# Designing a minibinder around a tautomerase's strand edge

A phenylalanine sits on an accessible strand edge of our target, a tautomerase cis-CaaD-like domain-containing protein from Pseudomonadota. An 87-residue minibinder pairs a strand with that edge and reaches across the neighbouring sheet to a helical patch. Every structure here, and every gain, loss or tie, is a computed estimate rather than a measurement.

Target sequence: MIPCNCVVQEGQIPDDTAAALRASISEFTERAFGAPAEFSWLAVPERSGFTASAPSTSSIISLRAPRAVSLSEREPLLRELCGIWTDHTKCSLNEIVGVISDPVAE

Starting binder: SEIVRLIVAIADIEKFKNEEKVIAAAEDFVEEFEKDPNVEVEYDPGNRLIYLIADESKEEILKKIDKVWQKLKKKYKGIQVYAFFLN

Predicted complex (target, then binder):
Amino acid sequence: MIPCNCVVQEGQIPDDTAAALRASISEFTERAFGAPAEFSWLAVPERSGFTASAPSTSSIISLRAPRAVSLSEREPLLRELCGIWTDHTKCSLNEIVGVISDPVAE
Amino acid sequence: SEIVRLIVAIADIEKFKNEEKVIAAAEDFVEEFEKDPNVEVEYDPGNRLIYLIADESKEEILKKIDKVWQKLKKKYKGIQVYAFFLN
């Protein structure tokens, strides 16, 4: 399972859109990393988001990779991850912060 | 004043590029708030999320975030700051 932590503003993404988004992201993690996604979906209060110090409709998705991801791999992976988000939600790239992190060392 | 809790993420206007710059800017953001006695900061580098706990109004902490962002913009061109109130 690939941990995917999402921060979204309450009321911003319809439930059926959120379900389709999660399914598409899980398909992406299977293609990229060989495992489905496991979601943590944190809904913050409506209108809680600020971008460049102005109110915004932004969201966060942070994915924990199962292996180290090189800088050259990271850009196309981030582009695809955020592209899935914008395709489903119809937001702009400035409204989604995508993060791909290497695994935590034990 | 009430205690406000925030999640902050740093990104670049040139999406998906300059990840090293974004990581450095996040660390500098954390450092700036570590100096502030009214703000507690925790950094989760594994998710690249910054948590702020402030004994200030929402207006006051947003002004502080803006000031730090203006400093970061001078050192790191294209930096964007995303903030979310948890309460």

Each mutant is compared with the incumbent, the best design so far. Target residues are always labelled as such; all others belong to the binder.

## The strand edge and neighbouring sheet

What does L62M/A83S do to binding? L62, in helix 2, rests against target F50, while A83, in strand 4, pairs with that residue's backbone.

Prediction: it enhances binding, and this mutant becomes the incumbent. Both contacts persist, and K17 and Q80 now touch target E75 and T51, respectively. The binder may settle more snugly, but neither edit can be credited alone.

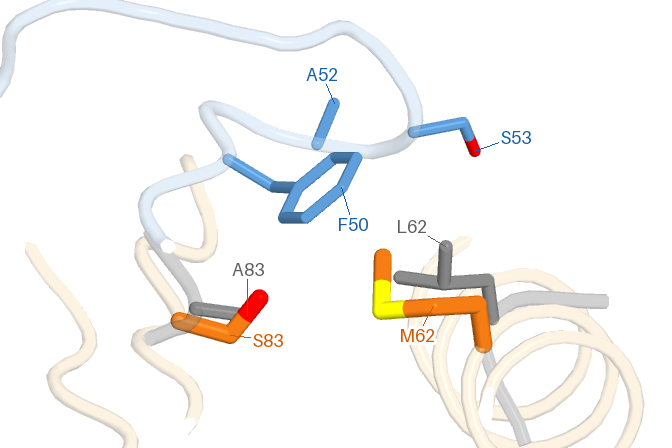
L62M/A83S beside target F50, A52 and S53, with old side chains gray, new ones orange and target residues blue. Each close-up shows one of several predicted models, with close polar atoms joined by dashes; only those that persist from model to model count as bonds in the text.

Does R48Q/E56D improve recognition of the target? R48, in strand 3, touches target V99 and hydrogen-bonds to target I100's backbone, but lies near the similarly charged target R74. Loop residue E56 has no steady partner.

Prediction: no, recognition is essentially unaffected. Q48 keeps the packing and sheds both the repulsion and the hydrogen bond, which may cancel out. D56 remains unengaged.

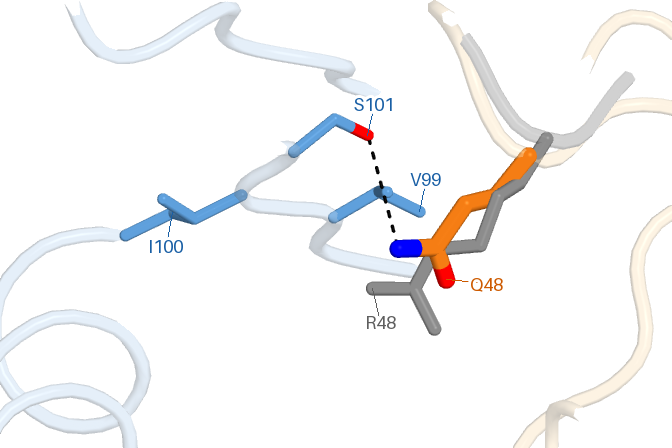
R48Q near target V99, I100 and S101.

Does N47S improve complementarity? This loop asparagine hydrogen-bonds to target N5 and S62, and its backbone also bonds to the latter.

Prediction: no, binding is about the same. Serine keeps only the backbone bond, suggesting that the amide's bonds add little.

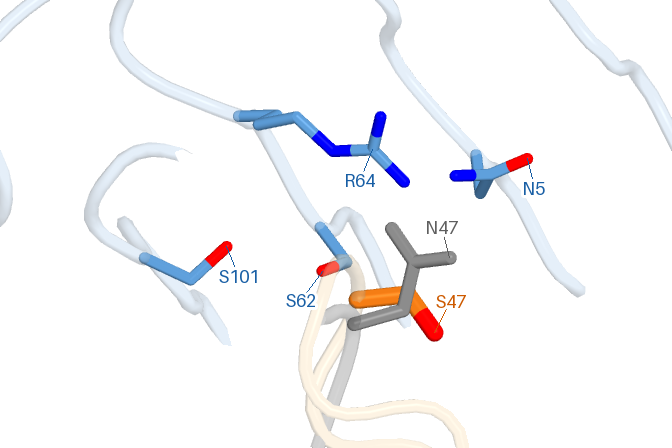
N47S among target N5, S62, R64 and S101.

Would you expect L49I/Y82H to help engage the target? L49, in strand 3, touches target I60. Y82, in strand 4, lies against target T51, S58 and V97 and hydrogen-bonds to target N94's backbone.

Prediction: no, engagement seems unaffected. I49 loses steady contact, while H82 hydrogen-bonds to target T51 and S58 and still packs against target T51 and V97. A smaller polar ring may be an adequate substitute.

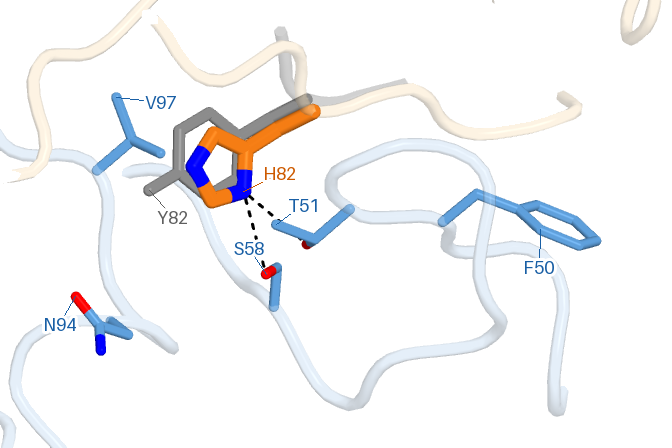
Y82H with target T51, S58, N94 and V97.

## The loops and the helical patch

Should you prioritize K15L/G46W/L86W? All are loop positions: K15 touches target L93, G46's backbone bonds to target R64 and S101, and L86 grazes target L42, V44 and P45.

Prediction: there is no particular reason to, as binding holds level. L15 still meets target L93, W46 lies against target R64 and V104, and W86 reaches target L42 and V44. Extra bulk at these margins apparently buys little.

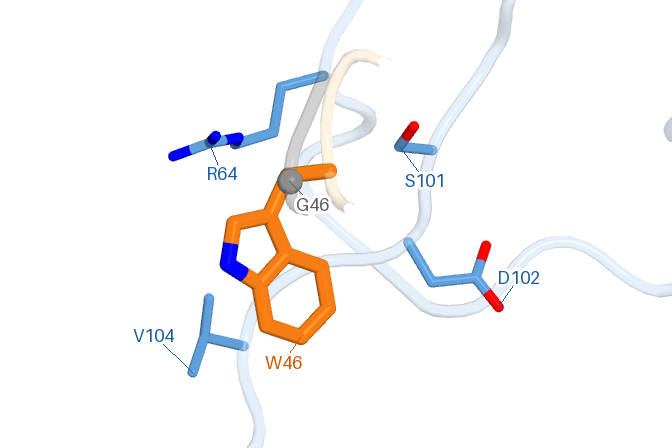
G46W beside target R64, S101 and V104.

If the binder carried F16L/K17L, would it bind more strongly? Loop residue F16 nestles among target E75, L78, R79, C82 and L93, and K17 touches target E75.

Prediction: no, binding would stay about the same. L16 has no steady partner, L17 moves against target L71 and R74, and E19 forms a salt bridge with target R74. This rearrangement may compensate for the missing ring.

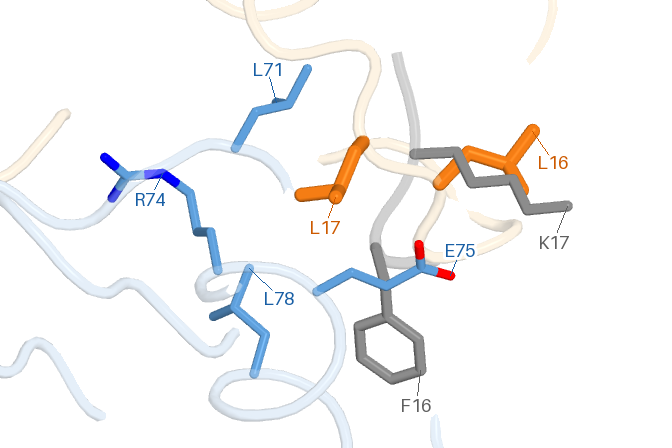
F16L/K17L near target L71, R74, E75 and L78, with the old binder laid onto the new pose.

## Across the sheet and its borders

What does K15E/F84M do to binding? K15 leans on target L93, while F84, in strand 4, fills a patch formed by target V7, Q9, V44, G49, S58, S59 and I60.

Prediction: it impairs binding. E15 disengages, M84 keeps the ring's partners except target G49, and F85 loses a backbone hydrogen bond to target S48. A flat ring may support the strand better than a flexible chain, though the charge reversal could also be responsible.

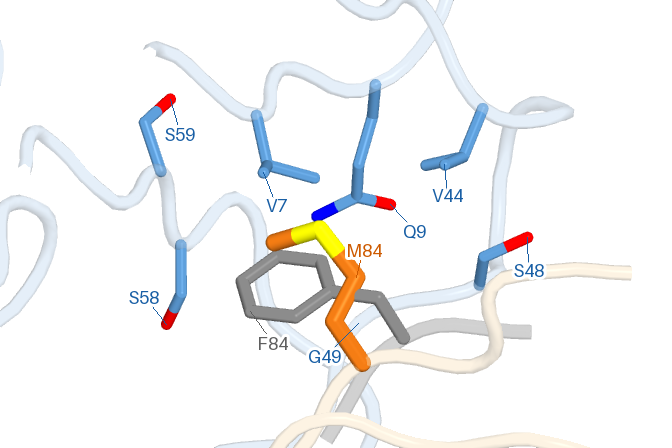
F84M with target V7, Q9, V44, G49, S58 and S59.

Does D66L improve recognition? D66, in helix 2, hydrogen-bonds to target S53, in the loop just beyond the strand edge.

Prediction: yes, recognition improves, giving a new incumbent. Leucine packs against target A52 and S53. Covering these small residues with a nonpolar side chain probably pays better than holding a charge there for a hydrogen bond.

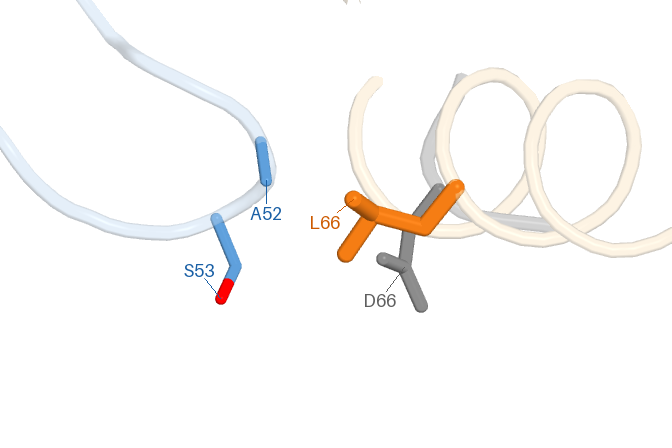
D66L against target A52 and S53.

Does A11D/E19Q/L49M improve complementarity? A11, in strand 1, only brushes target V97; E19, in helix 1, touches target R74; and L49 meets target I60.

Prediction: yes, binding improves, and all three edits are carried forward. D11 packs against target V97, Q19 adds target L78, and M49 stretches to target N5 and V7. K15 also gains a hydrogen bond to target I96's backbone. Broader packing plausibly helps, although the individual shares are unknown.

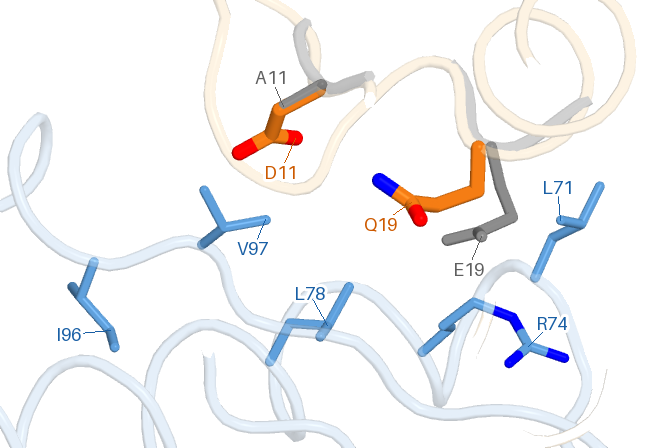
E19Q and A11D with target L71, R74, L78, I96 and V97.

Would you expect N47T/M62L to help? N47 now holds target S62 only through its backbone, and M62 lies against target F50.

Prediction: yes, it should help, and this mutant takes over as incumbent. T47 keeps the backbone bond and packs against target N5. The restored L62 touches target F50 and S53, bonding to the latter through its backbone. Either could explain the gain, and methionine at 62 appears dispensable.

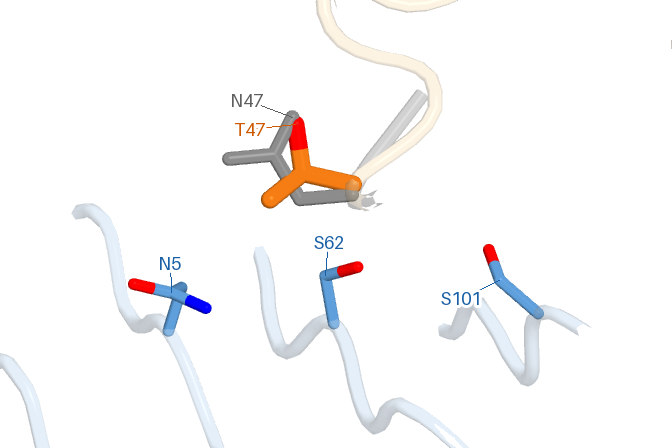
N47T beside target N5, S62 and S101.

Should you prioritize D11A/V81K? D11 rests on target V97, and V81, in strand 4, pairs backbone to backbone with target A52.

Prediction: no, deprioritize it, because binding falls sharply. A11 scarcely reaches target V97, and K15 loses its hydrogen bonds to the backbones of target L93 and I96. K81 keeps the pairing and even adds contacts with target A52. Loosening the loop around K15 or placing a charge at the strand junction could be costly.

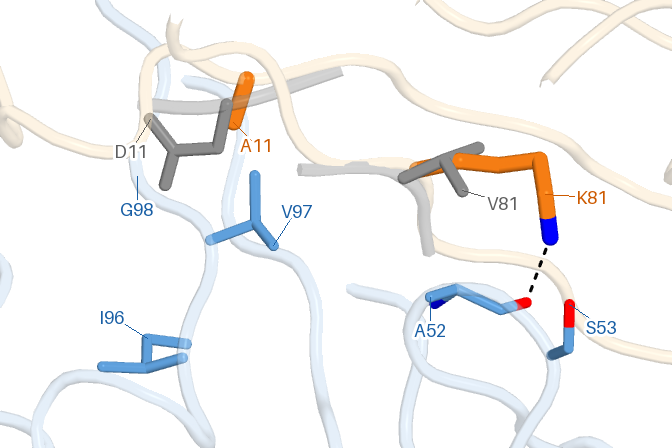
V81K and D11A near target A52, S53, I96 and V97.

If the binder carried M49R/I65F/N87H, would it bind more strongly? M49 sits against target V7 and I60. I65, in helix 2, and terminal N87 only skim target S53 and P45, respectively.

Prediction: no, it would weaken greatly. The complex cannot be modelled reliably, so there are no new contacts to interpret. Arginine's charge is a plausible mismatch for the greasy patch, but the other edits may contribute.

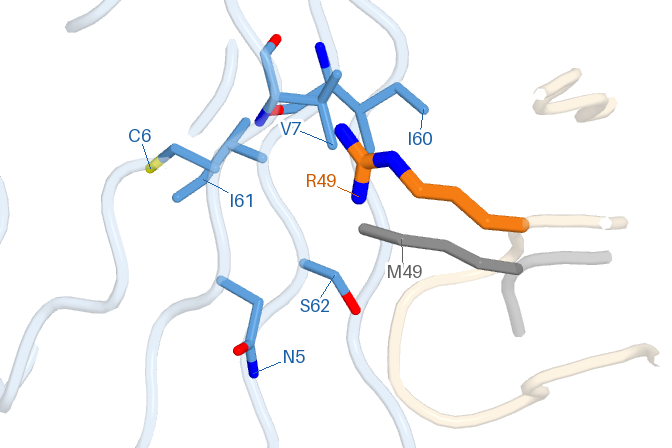
M49R near target N5, V7, I60 and S62, with the mutant laid onto the earlier design's pose.

## The paired strand and its flanks

What does Y82S/L86A do to binding? Y82 spans target T51, S58 and V97 and bonds to target N94's backbone, while L86 lightly brushes target L42, V44 and P45.

Prediction: it impairs binding. S82 offers just a hydrogen bond to target T51, and A86 stays marginal. Losing the ring's packing is the likelier cause, since the mutant with histidine there held level.

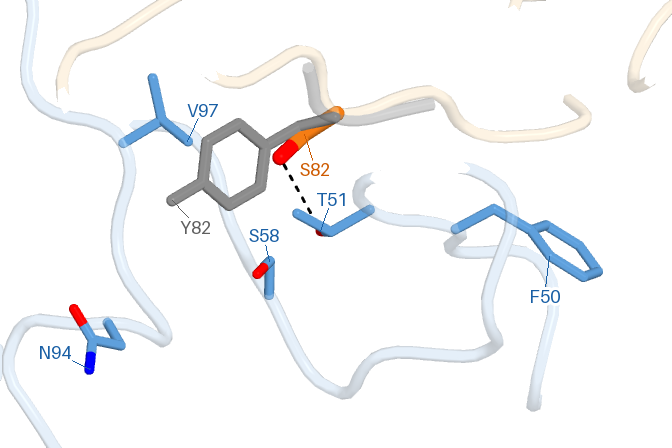
Y82S with target T51, S58, N94 and V97.

Does L86M improve recognition? L86 sits just past strand 4, in glancing contact with target L42, V44 and P45.

Prediction: no, recognition is unaffected. Methionine brushes the same residues just as lightly, suggesting that this position bears little load.

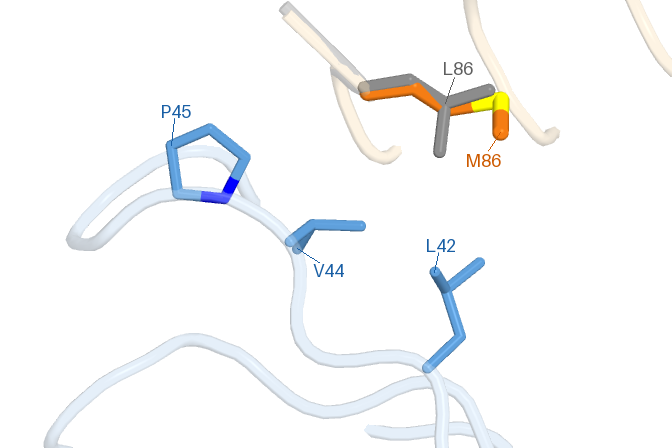
L86M near target L42, V44 and P45.

Does R48L/L66T improve complementarity? R48 leans on target V99, and L66 covers target S53.

Prediction: no, binding worsens substantially. L48 keeps its packing partner, and T66 hydrogen-bonds to target S53, but L62 loses its hold on that serine. This echoes the advantage of leucine over aspartate at 66, although R48L may share the blame.

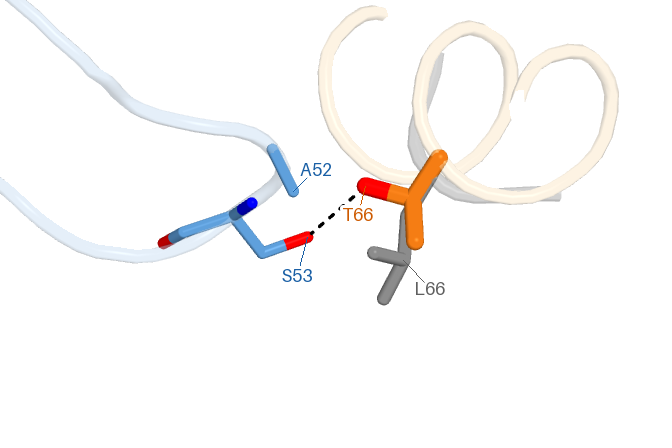
L66T beside target A52 and S53.

Would you expect G46T/L86I to help? In this incumbent, G46 only grazes target S62, R64, S101 and V104, and L86 remains at the fringe near target V44.

Prediction: no, engagement seems unaffected. T46 packs against target R64 and makes a backbone bond to target S101, while I86 stays peripheral. As with the tryptophans, changes at these margins seem to matter little.

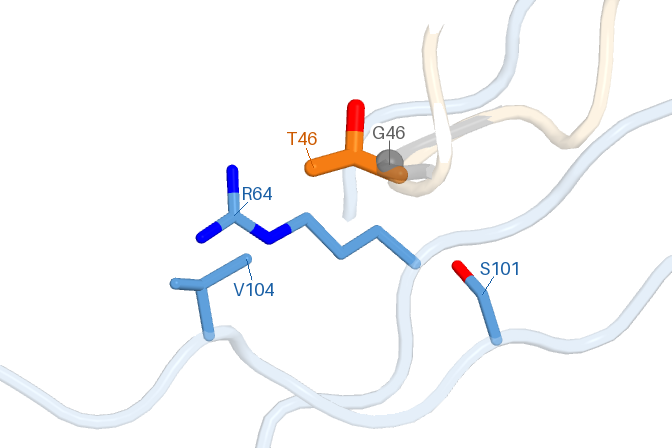
G46T near target R64, S101 and V104.

## What this target wants

The best design overall is the incumbent established by N47T/M62L. It carries A11D/E19Q/N47T/L49M/D66L/A83S relative to the start, is predicted to bind far better, and has a confidently modelled interface.

Final binder: SEIVRLIVAIDDIEKFKNQEKVIAAAEDFVEEFEKDPNVEVEYDPGTRMIYLIADESKEEILKKILKVWQKLKKKYKGIQVYSFFLN

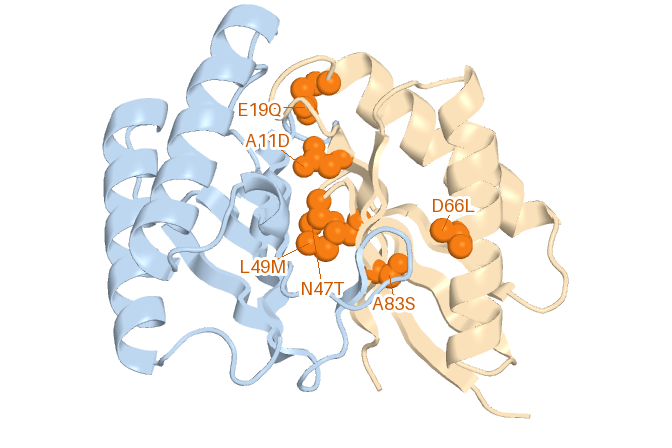
The final complex, with the target pale blue, the binder pale orange and side chains that differ from the start as orange spheres.

The predictions favor a strand that pairs V81, S83 and F85 with the backbones of target A52, F50 and S48. It works best with rings at 82, over target T51 and V97, and at 84, over target V7 and I60. Beside it, they favor leucines at 62 and 66 to cover target F50 and S53, with the clearest evidence at 66.

Across the sheet, the favored combination is nonpolar M49 against target V7 and I60, compact T47 by target N5, and D11 on target V97, with K15 bonding to the target backbone nearby. F16 and Q19 cover the helical patch, though the modelled interface can rearrange without F16. Positions 46 and 86 look permissive.

The predictions argue against a polar residue at 66 and, less certainly because these edits came with others, against removing either ring at 82 or 84, reversing the charge at 15, shrinking 11, or placing a positive charge at 49 or 81. Throughout, they tend to favor close packing around the paired strand over extra side-chain hydrogen bonds.